A lone tryptophan sits on a strand of our target, the SsgD protein of Streptomyces, in a region that also takes in a leucine-rich helix and a charged tail.

Here is the target: MLRTVEQSIPAHLVNGTPPIASMTVRLVYTADDPLAVRMTFPAAASLHGSSVTWVFARDLLDSGLRAPSGRGDVRIRPCGRTRTTVELRSPQGVALLRFATGRLRHFLLHSYTAVPADLESRALGIDAALAALLPGARDTQE

And here is the starting minibinder, 63 residues long: PIVRNYILPDGRRLRIIVVELPNGELEATADLTSDGRVKTRTVRFAGDPYEGLSRLLDAVFHN

A model of the two together, with the target as the first chain:
Amino acid sequence: MLRTVEQSIPAHLVNGTPPIASMTVRLVYTADDPLAVRMTFPAAASLHGSSVTWVFARDLLDSGLRAPSGRGDVRIRPCGRTRTTVELRSPQGVALLRFATGRLRHFLLHSYTAVPADLESRALGIDAALAALLPGARDTQE
Amino acid sequence: PIVRNYILPDGRRLRIIVVELPNGELEATADLTSDGRVKTRTVRFAGDPYEGLSRLLDAVFHN
């Protein structure tokens, strides 16, 4: 069973030209690629007239809500208590986008219901499944 | 890796080994030991571990 989490989140381009004061960005997480988040920008916001998708680590997004994170093309950092800045670097330049932190956190929490953040959370789910599938089996310490 | 060892009600031994692959999927292997012979099956899955482990156990118990 595959799980996909999608959420449209408003963003403000901080360092762009005034005609685009805000845009709606689509965030997608799927169990098929469980370490990554896809952030898609609408065609109307693209210089080339087509939608653009950036792919980056889910852990980068999570860490970036709490402290400056990332050293590559995607860098994420808090901006006060309620906003988060996402910096996208490309050969054409740097885009600075600002999101409501609560909206990004909501997306992350939904993504963790699809695939938990670490193996220890997965161990609990695995143990629950094995207990259900192997009634009467006895654990051994080996 | 996650390793679990069981003695089944019929006395057979079952070892389950789960590892996380680089892409975040899980790879689960079952070693079923009966009368000194070992049968091994492996599945890969993401998401719901019940479905993935159910497939694994069906394969190792029933081929």

Every structure and outcome we discuss is computed, and none is measured.

At the start, the binder's first strand pairs with the target's tail, making backbone hydrogen bonds to R138 and T140. The binder's helix lies against target I126, L130, L133 and L134. Each mutant is made from the best design so far, the baseline, and judged against it. Mutations are always in the binder, and the partners a binder residue touches are always the target's.

Take E20Y, P22R and N23D together. On the second strand, E20 forms a salt bridge with target R122 and P22 has no steady partner, while N23 in the next loop grazes L35. Tighter or looser binding? Far tighter, by prediction, and this becomes the baseline. The binder shifts, and Y20 settles against target L35, A36, F56 and A57. Binder I2 moves onto L35, E120 and S121, while D23 only brushes V55 and R22 stays free. An aromatic ring on a nonpolar patch is the likely gain, though the three mutations are not separated.

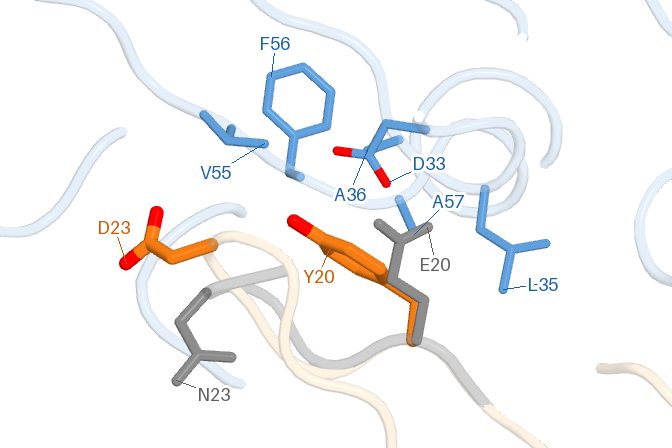
E20Y and N23D near target D33, L35, A36, V55, F56 and A57, with the old binder laid onto the new pose, old side chains gray, new ones orange and target residues blue. Here and below, any dashes link polar atoms that lie close in one sampled model; the text counts only contacts that most of the models share.

On the binder's strands, L8 grazes target L134 and A137, and L14 rests on L134; in its helix, S54 meets L133. Do L8V, L14K and S54G disrupt association? Yes, severely in the prediction, so the baseline stands. No reliable bound arrangement emerges, leaving no contacts to read. A charge beside a target leucine, or a helix loosened by glycine, could be responsible.

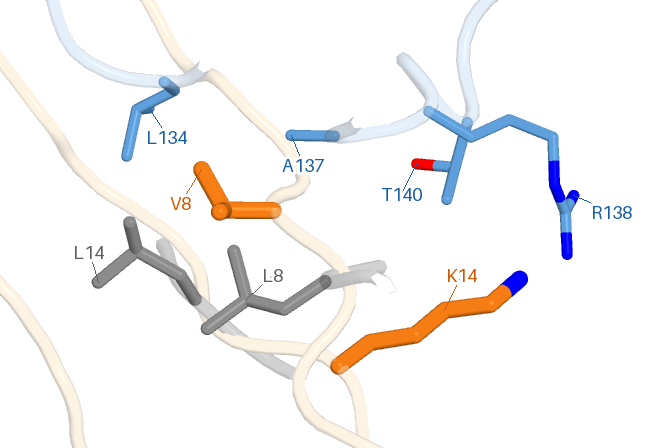
L8V and L14K laid onto the earlier pose, with target L134, A137, R138 and T140.

Is binding worse or better with L14F, L26E and L57I? L14 touches target L134, third-strand L26 skims L35 and L124, and helical L57 covers L133 and L134. Predicted binding is worse, and we discard the mutant. F14 and I57 keep their partners, but E26 pairs with target R122 and the binder shifts. Binder I2 leaves L35, E120 and S121, which may outweigh the new salt bridge.

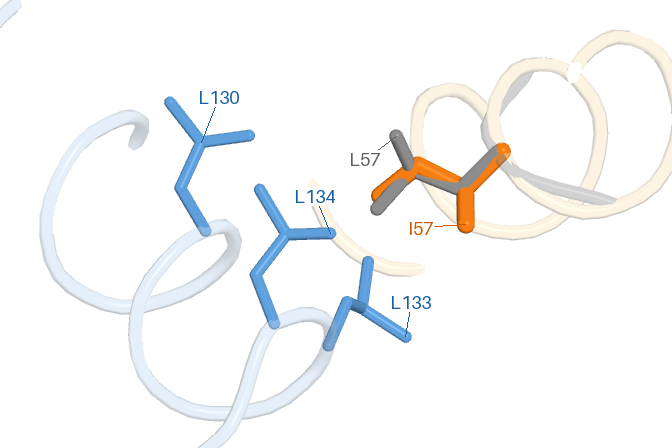
L57I with target L130, L133 and L134, the old binder laid onto the new pose.

Now consider I2T alone, on the first strand, where isoleucine lies against target L35, E120 and S121. Tighter or looser? Much looser, as modelled, so isoleucine stays. Threonine retains only S121. It branches as isoleucine does, but is probably too short and polar to cover the target's leucine.

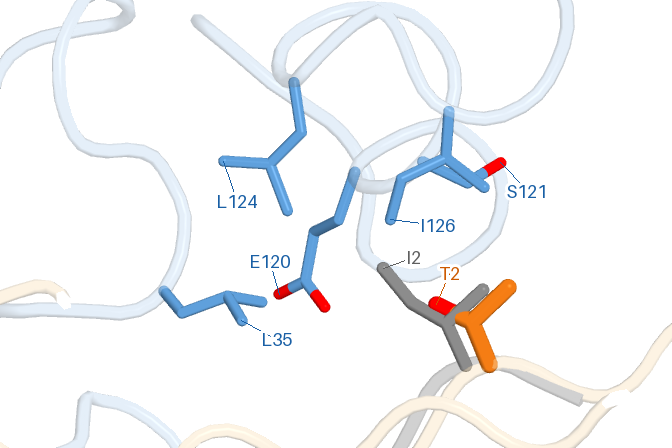
I2T with target L35, E120, S121, L124 and I126.

Further along that strand, Y6 touches target L130, L134, A137 and D139. Does Y6M disrupt association? No, it is predicted to promote it, and we carry it forward. Methionine contacts L134, A137 and R138, while binder R4 trades a hydrogen bond to S121 for a salt bridge with D139. A flexible nonpolar chain may fit better than a rigid ring where the target's helix becomes its tail.

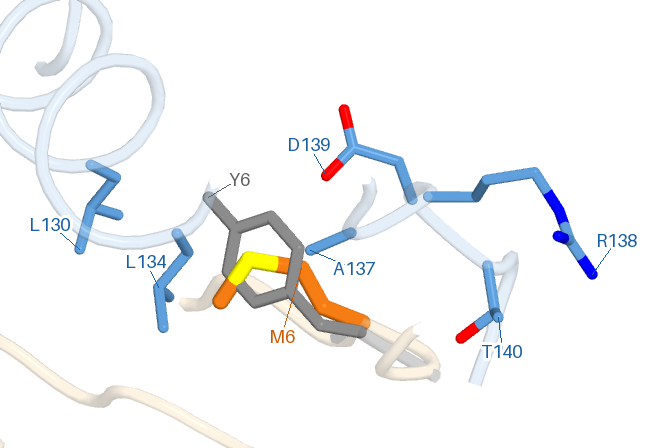
Y6M with target L130, L134 and A137 through T140.

Y20 sits on target L35, A36, F56 and A57, while in the binder's helix L57 covers L133 and L134, and F61 meets L134. Worse or better with Y20L, L57R and F61P? Computed binding is far worse, and none is kept. L20 misses F56, R57 scarcely reaches L133, and P61 has no lasting contact. All three give up nonpolar packing, and proline may also distort the helix, so we cannot blame just one.

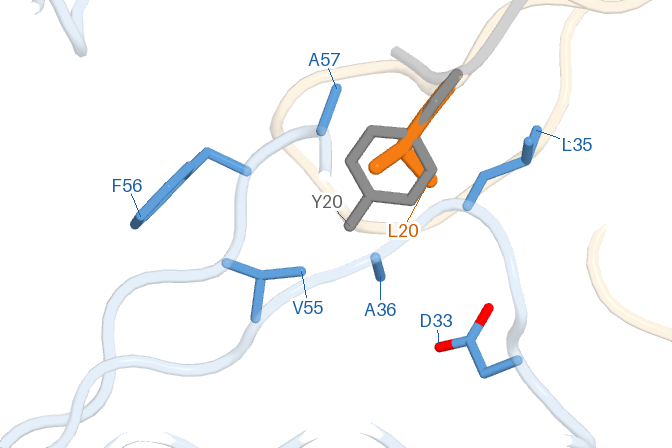
Y20L with target D33, L35, A36, V55, F56 and A57.

V18, on the second strand, leans on target I126. Tighter or looser after V18I? Neither, really: predicted binding is about the same, and valine stays. Isoleucine touches the same residue, so the extra carbon seems merely tolerated. Binder I16 picks up L130 and R22 pairs with D73, without evident benefit.

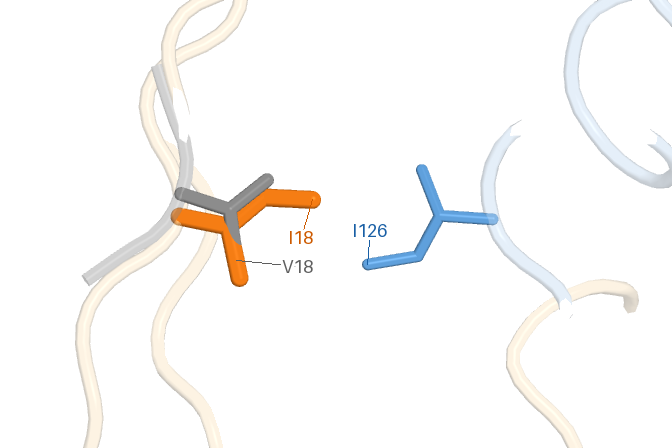
V18I beside target I126.

Do I2F, L26I and P49L disrupt association? In the baseline, I2 touches target L35, E120 and S121, L26 touches L124, and P49 in the helix touches G125. Yes, the predicted disruption is large, and we drop them. F2 moves to L119, R122, A123 and I126, I26 loses steady contact, and L49 touches G125 and I126. Binder Y20 loses L35, and N5 loses a hydrogen bond to T140. Perhaps the ring cannot fit where isoleucine sits, though its companions may also contribute.

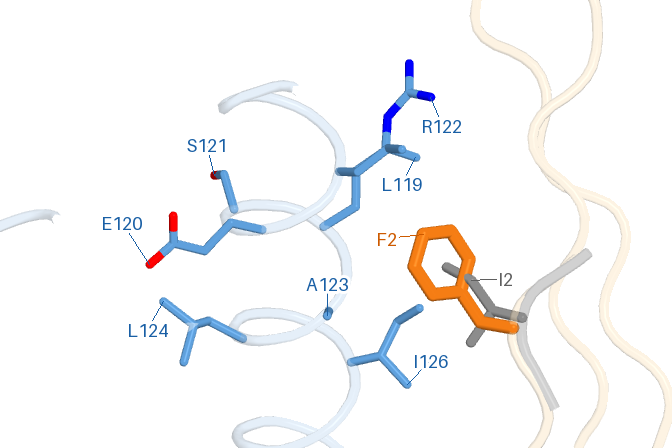
I2F with target L119 through L124 and I126.

Suppose I2R puts a charge in place of that same isoleucine, against target L35, E120 and S121. Is binding worse or better? Far worse, the prediction says, so I2 remains. Arginine forms a salt bridge with E120 but abandons L35 and S121. Threonine, phenylalanine and arginine all lose L35, which suggests that this nonpolar contact matters.

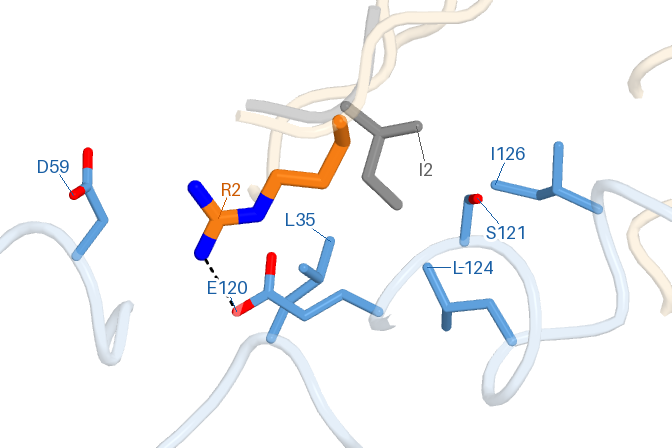
I2R with target L35, D59, E120, S121, L124 and I126.

First-strand I7 bonds through its backbone to target R138 and rests on T140, P9 in the following loop meets G136, and P49 meets G125. Tighter or looser after I7V, P9V and P49L? Far looser in the model, and the baseline holds. Both valines preserve the old contacts, but L49 moves onto L124 and I126. Binder L26 loses L124, I2 loses E120, and R4 loses D139. Suspicion falls on position 49, although this mutant cannot isolate it.

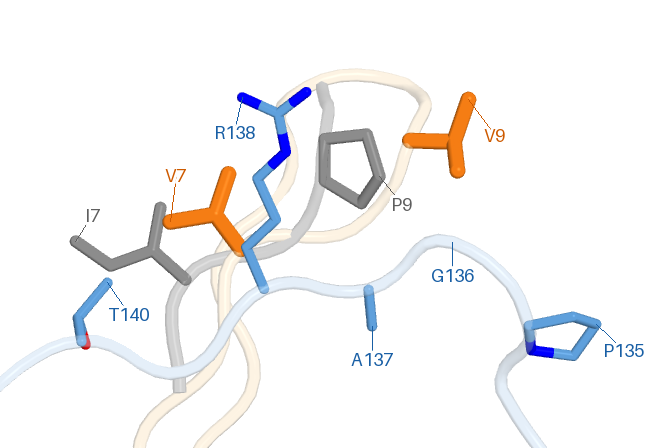
I7V and P9V with target P135 through R138 and T140.

R4, on the first strand, forms salt bridges with target D127 and D139 and lies against L130. Does R4K disrupt association? No, computed association improves, and lysine joins the baseline. It keeps D127 and L130 but lets go of D139; elsewhere, binder I16 gains L130 and L14 loses L134. The second salt bridge appears dispensable, but these contacts do not explain the improvement.

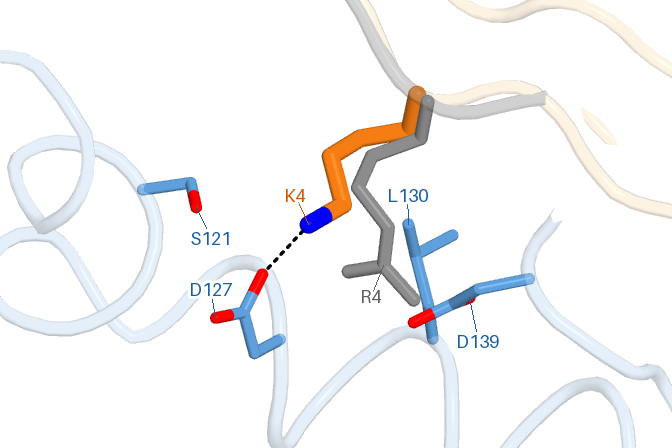
R4K with target S121, D127, L130 and D139.

Is binding worse or better with P49Y alone, replacing the proline that rests on target G125? Worse, by prediction, so proline stays. Tyrosine reaches L124 and I126, and binder L26 loses L124. New bonds from binder R22 to D73 and from D23 to V55 do not compensate. Position 26 loses its contact in every mutant with a larger residue at 49, which suggests crowding.

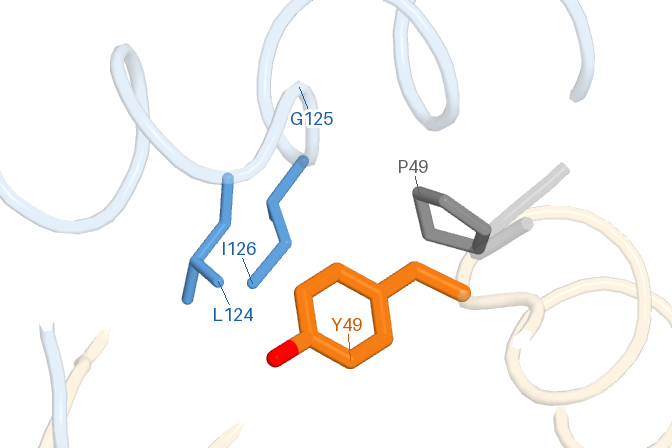
P49Y with target L124, G125 and I126.

Second-strand R15 only brushes target E142. Tighter or looser after R15Q? Neither, really, as computed, and the baseline is unchanged. Glutamine has no steady partner, and binder R22 pairs with D73. A glancing approach to the target's last residue probably contributes little, even between opposite charges.

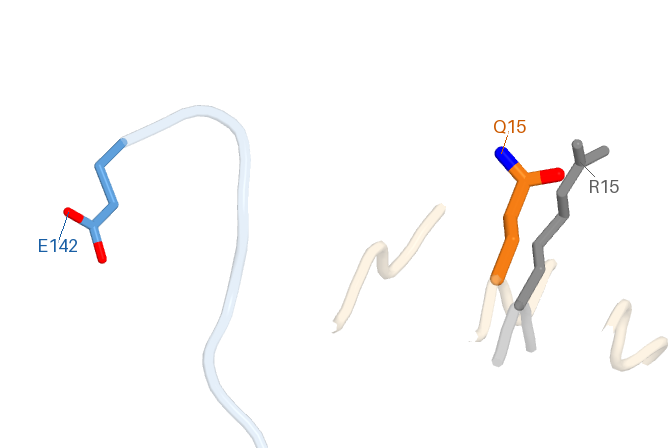
R15Q beside target E142.

K4E reverses the charge of the lysine that pairs with target D127 and lies on L130. Does it disrupt association? Yes, predicted association suffers greatly, and we keep lysine. The binder no longer finds a dependable placement. Glutamate is probably repelled by target D127 and nearby D139, whereas both lysine and arginine complement this acidic spot.

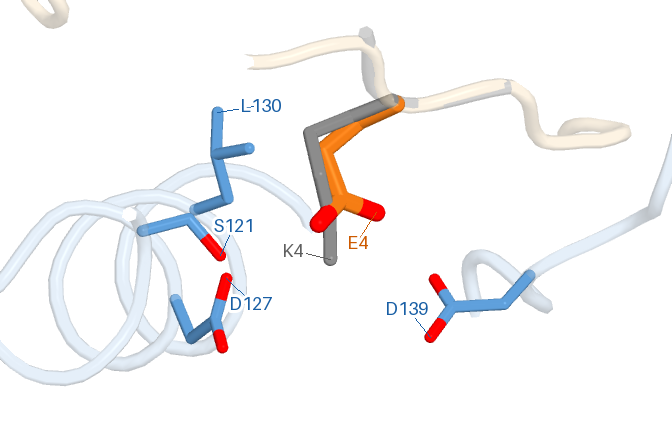
K4E laid onto the earlier pose, with target S121, D127, L130 and D139.

L26 rests on target L124, A46 sits in a loop without a steady partner, and F61 meets L134. Worse or better with L26M, A46T and F61L? Modelled binding is better, and all three enter the baseline. M26 keeps L124, T46 remains free, and L61 only grazes L134. The gains lie elsewhere: binder I2 reaches I126, L8 reaches L134, and R22 meets the target's tryptophan, W54. The interface may settle more snugly, but no single mutation can take the credit.

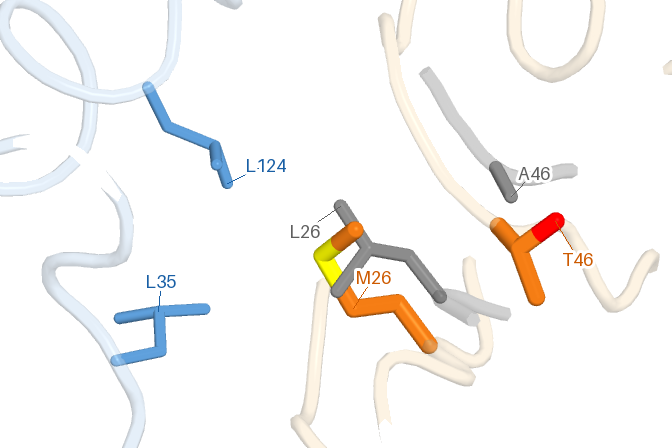
L26M and A46T with target L35 and L124.

In its loop, D23 now makes a backbone-to-backbone hydrogen bond with target V55. Tighter or looser after D23E? Looser, in the prediction, so aspartate stays. Glutamate merely skims V55, and binder R22 loses W54, F56 and its own hydrogen bond to V55, although M26 gains L35. Since the charge is unchanged, the shorter side chain probably helps shape the loop.

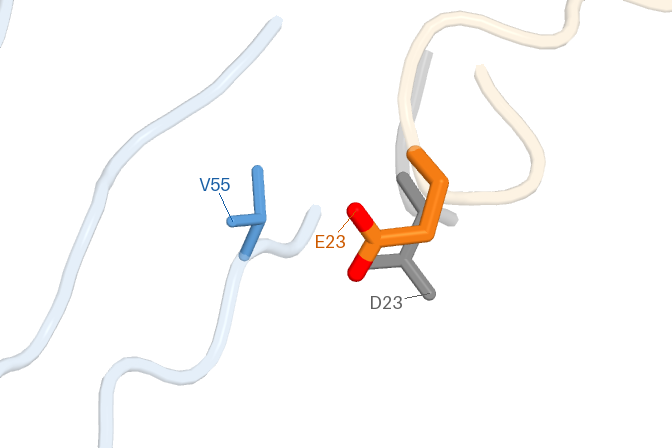
D23E beside target V55.

Do I7N, R22K and D23I disrupt association? I7 holds target R138 and T140, and D23 bonds to V55. R22 lies against W54, F56 and V74, pairs with D73 and bonds to the backbone of V55. Yes, association is predicted to weaken, and we keep none. N7 preserves the backbone bond to R138, but K22 has no stable contact, and I23 touches V55 without the hydrogen bond. Losing the arginine's network is a plausible cause, and either K22 or I23 could bring that about.

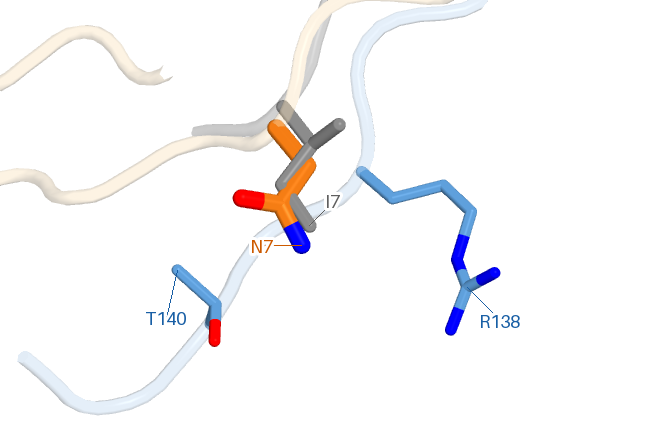
I7N with target R138 and T140.

And is binding worse or better with D23R, which reverses the charge of the residue bonded to target V55? Worse, as computed, and D23 remains. The new arginine finds no steady partner, and binder R22 again loses W54, V55 and F56 while M26 gains L35. Acidic, nonpolar and basic replacements all forfeit the backbone bond, which points to loop geometry more than charge.

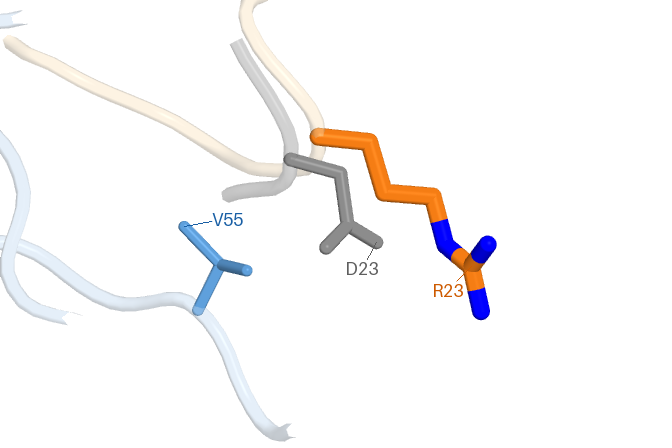
D23R beside target V55.

The best design therefore carries R4K, Y6M, E20Y, P22R, N23D, L26M, A46T and F61L. It is predicted to bind far better than the start, with a confidently modelled interface.

Its sequence is: PIVKNMILPDGRRLRIIVVYLRDGEMEATADLTSDGRVKTRTVRFTGDPYEGLSRLLDAVLHN

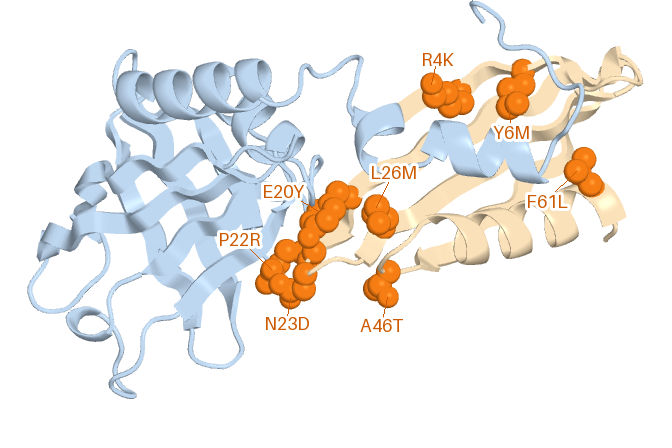
The whole final complex, with the target pale blue, the binder pale orange and side chains that differ from the start as orange spheres.

So what does this target want from a binder? On the first strand, the predictions favor isoleucine at 2 against target L35, a positive charge at 4 facing D127, preferably lysine, and methionine at 6 beside L130 and L134. Binder positions 5 and 7 pair with the target's tail through their backbones.

Further along, they favor tyrosine at 20 on the patch around target L35 and F56, arginine at 22 across W54 and D73, and aspartate at 23 with its backbone bonded to V55. They retain a largely nonpolar face, including binder I16, V18, M26, Y50, L53 and L57, against the target's stretch from L124 to L134, with compact proline at 49. They disfavor polar or bulky replacements at 2, a negative charge at 4, large side chains at 49 and substitutes for aspartate at 23, as well as new salt bridges that come at the cost of nonpolar packing.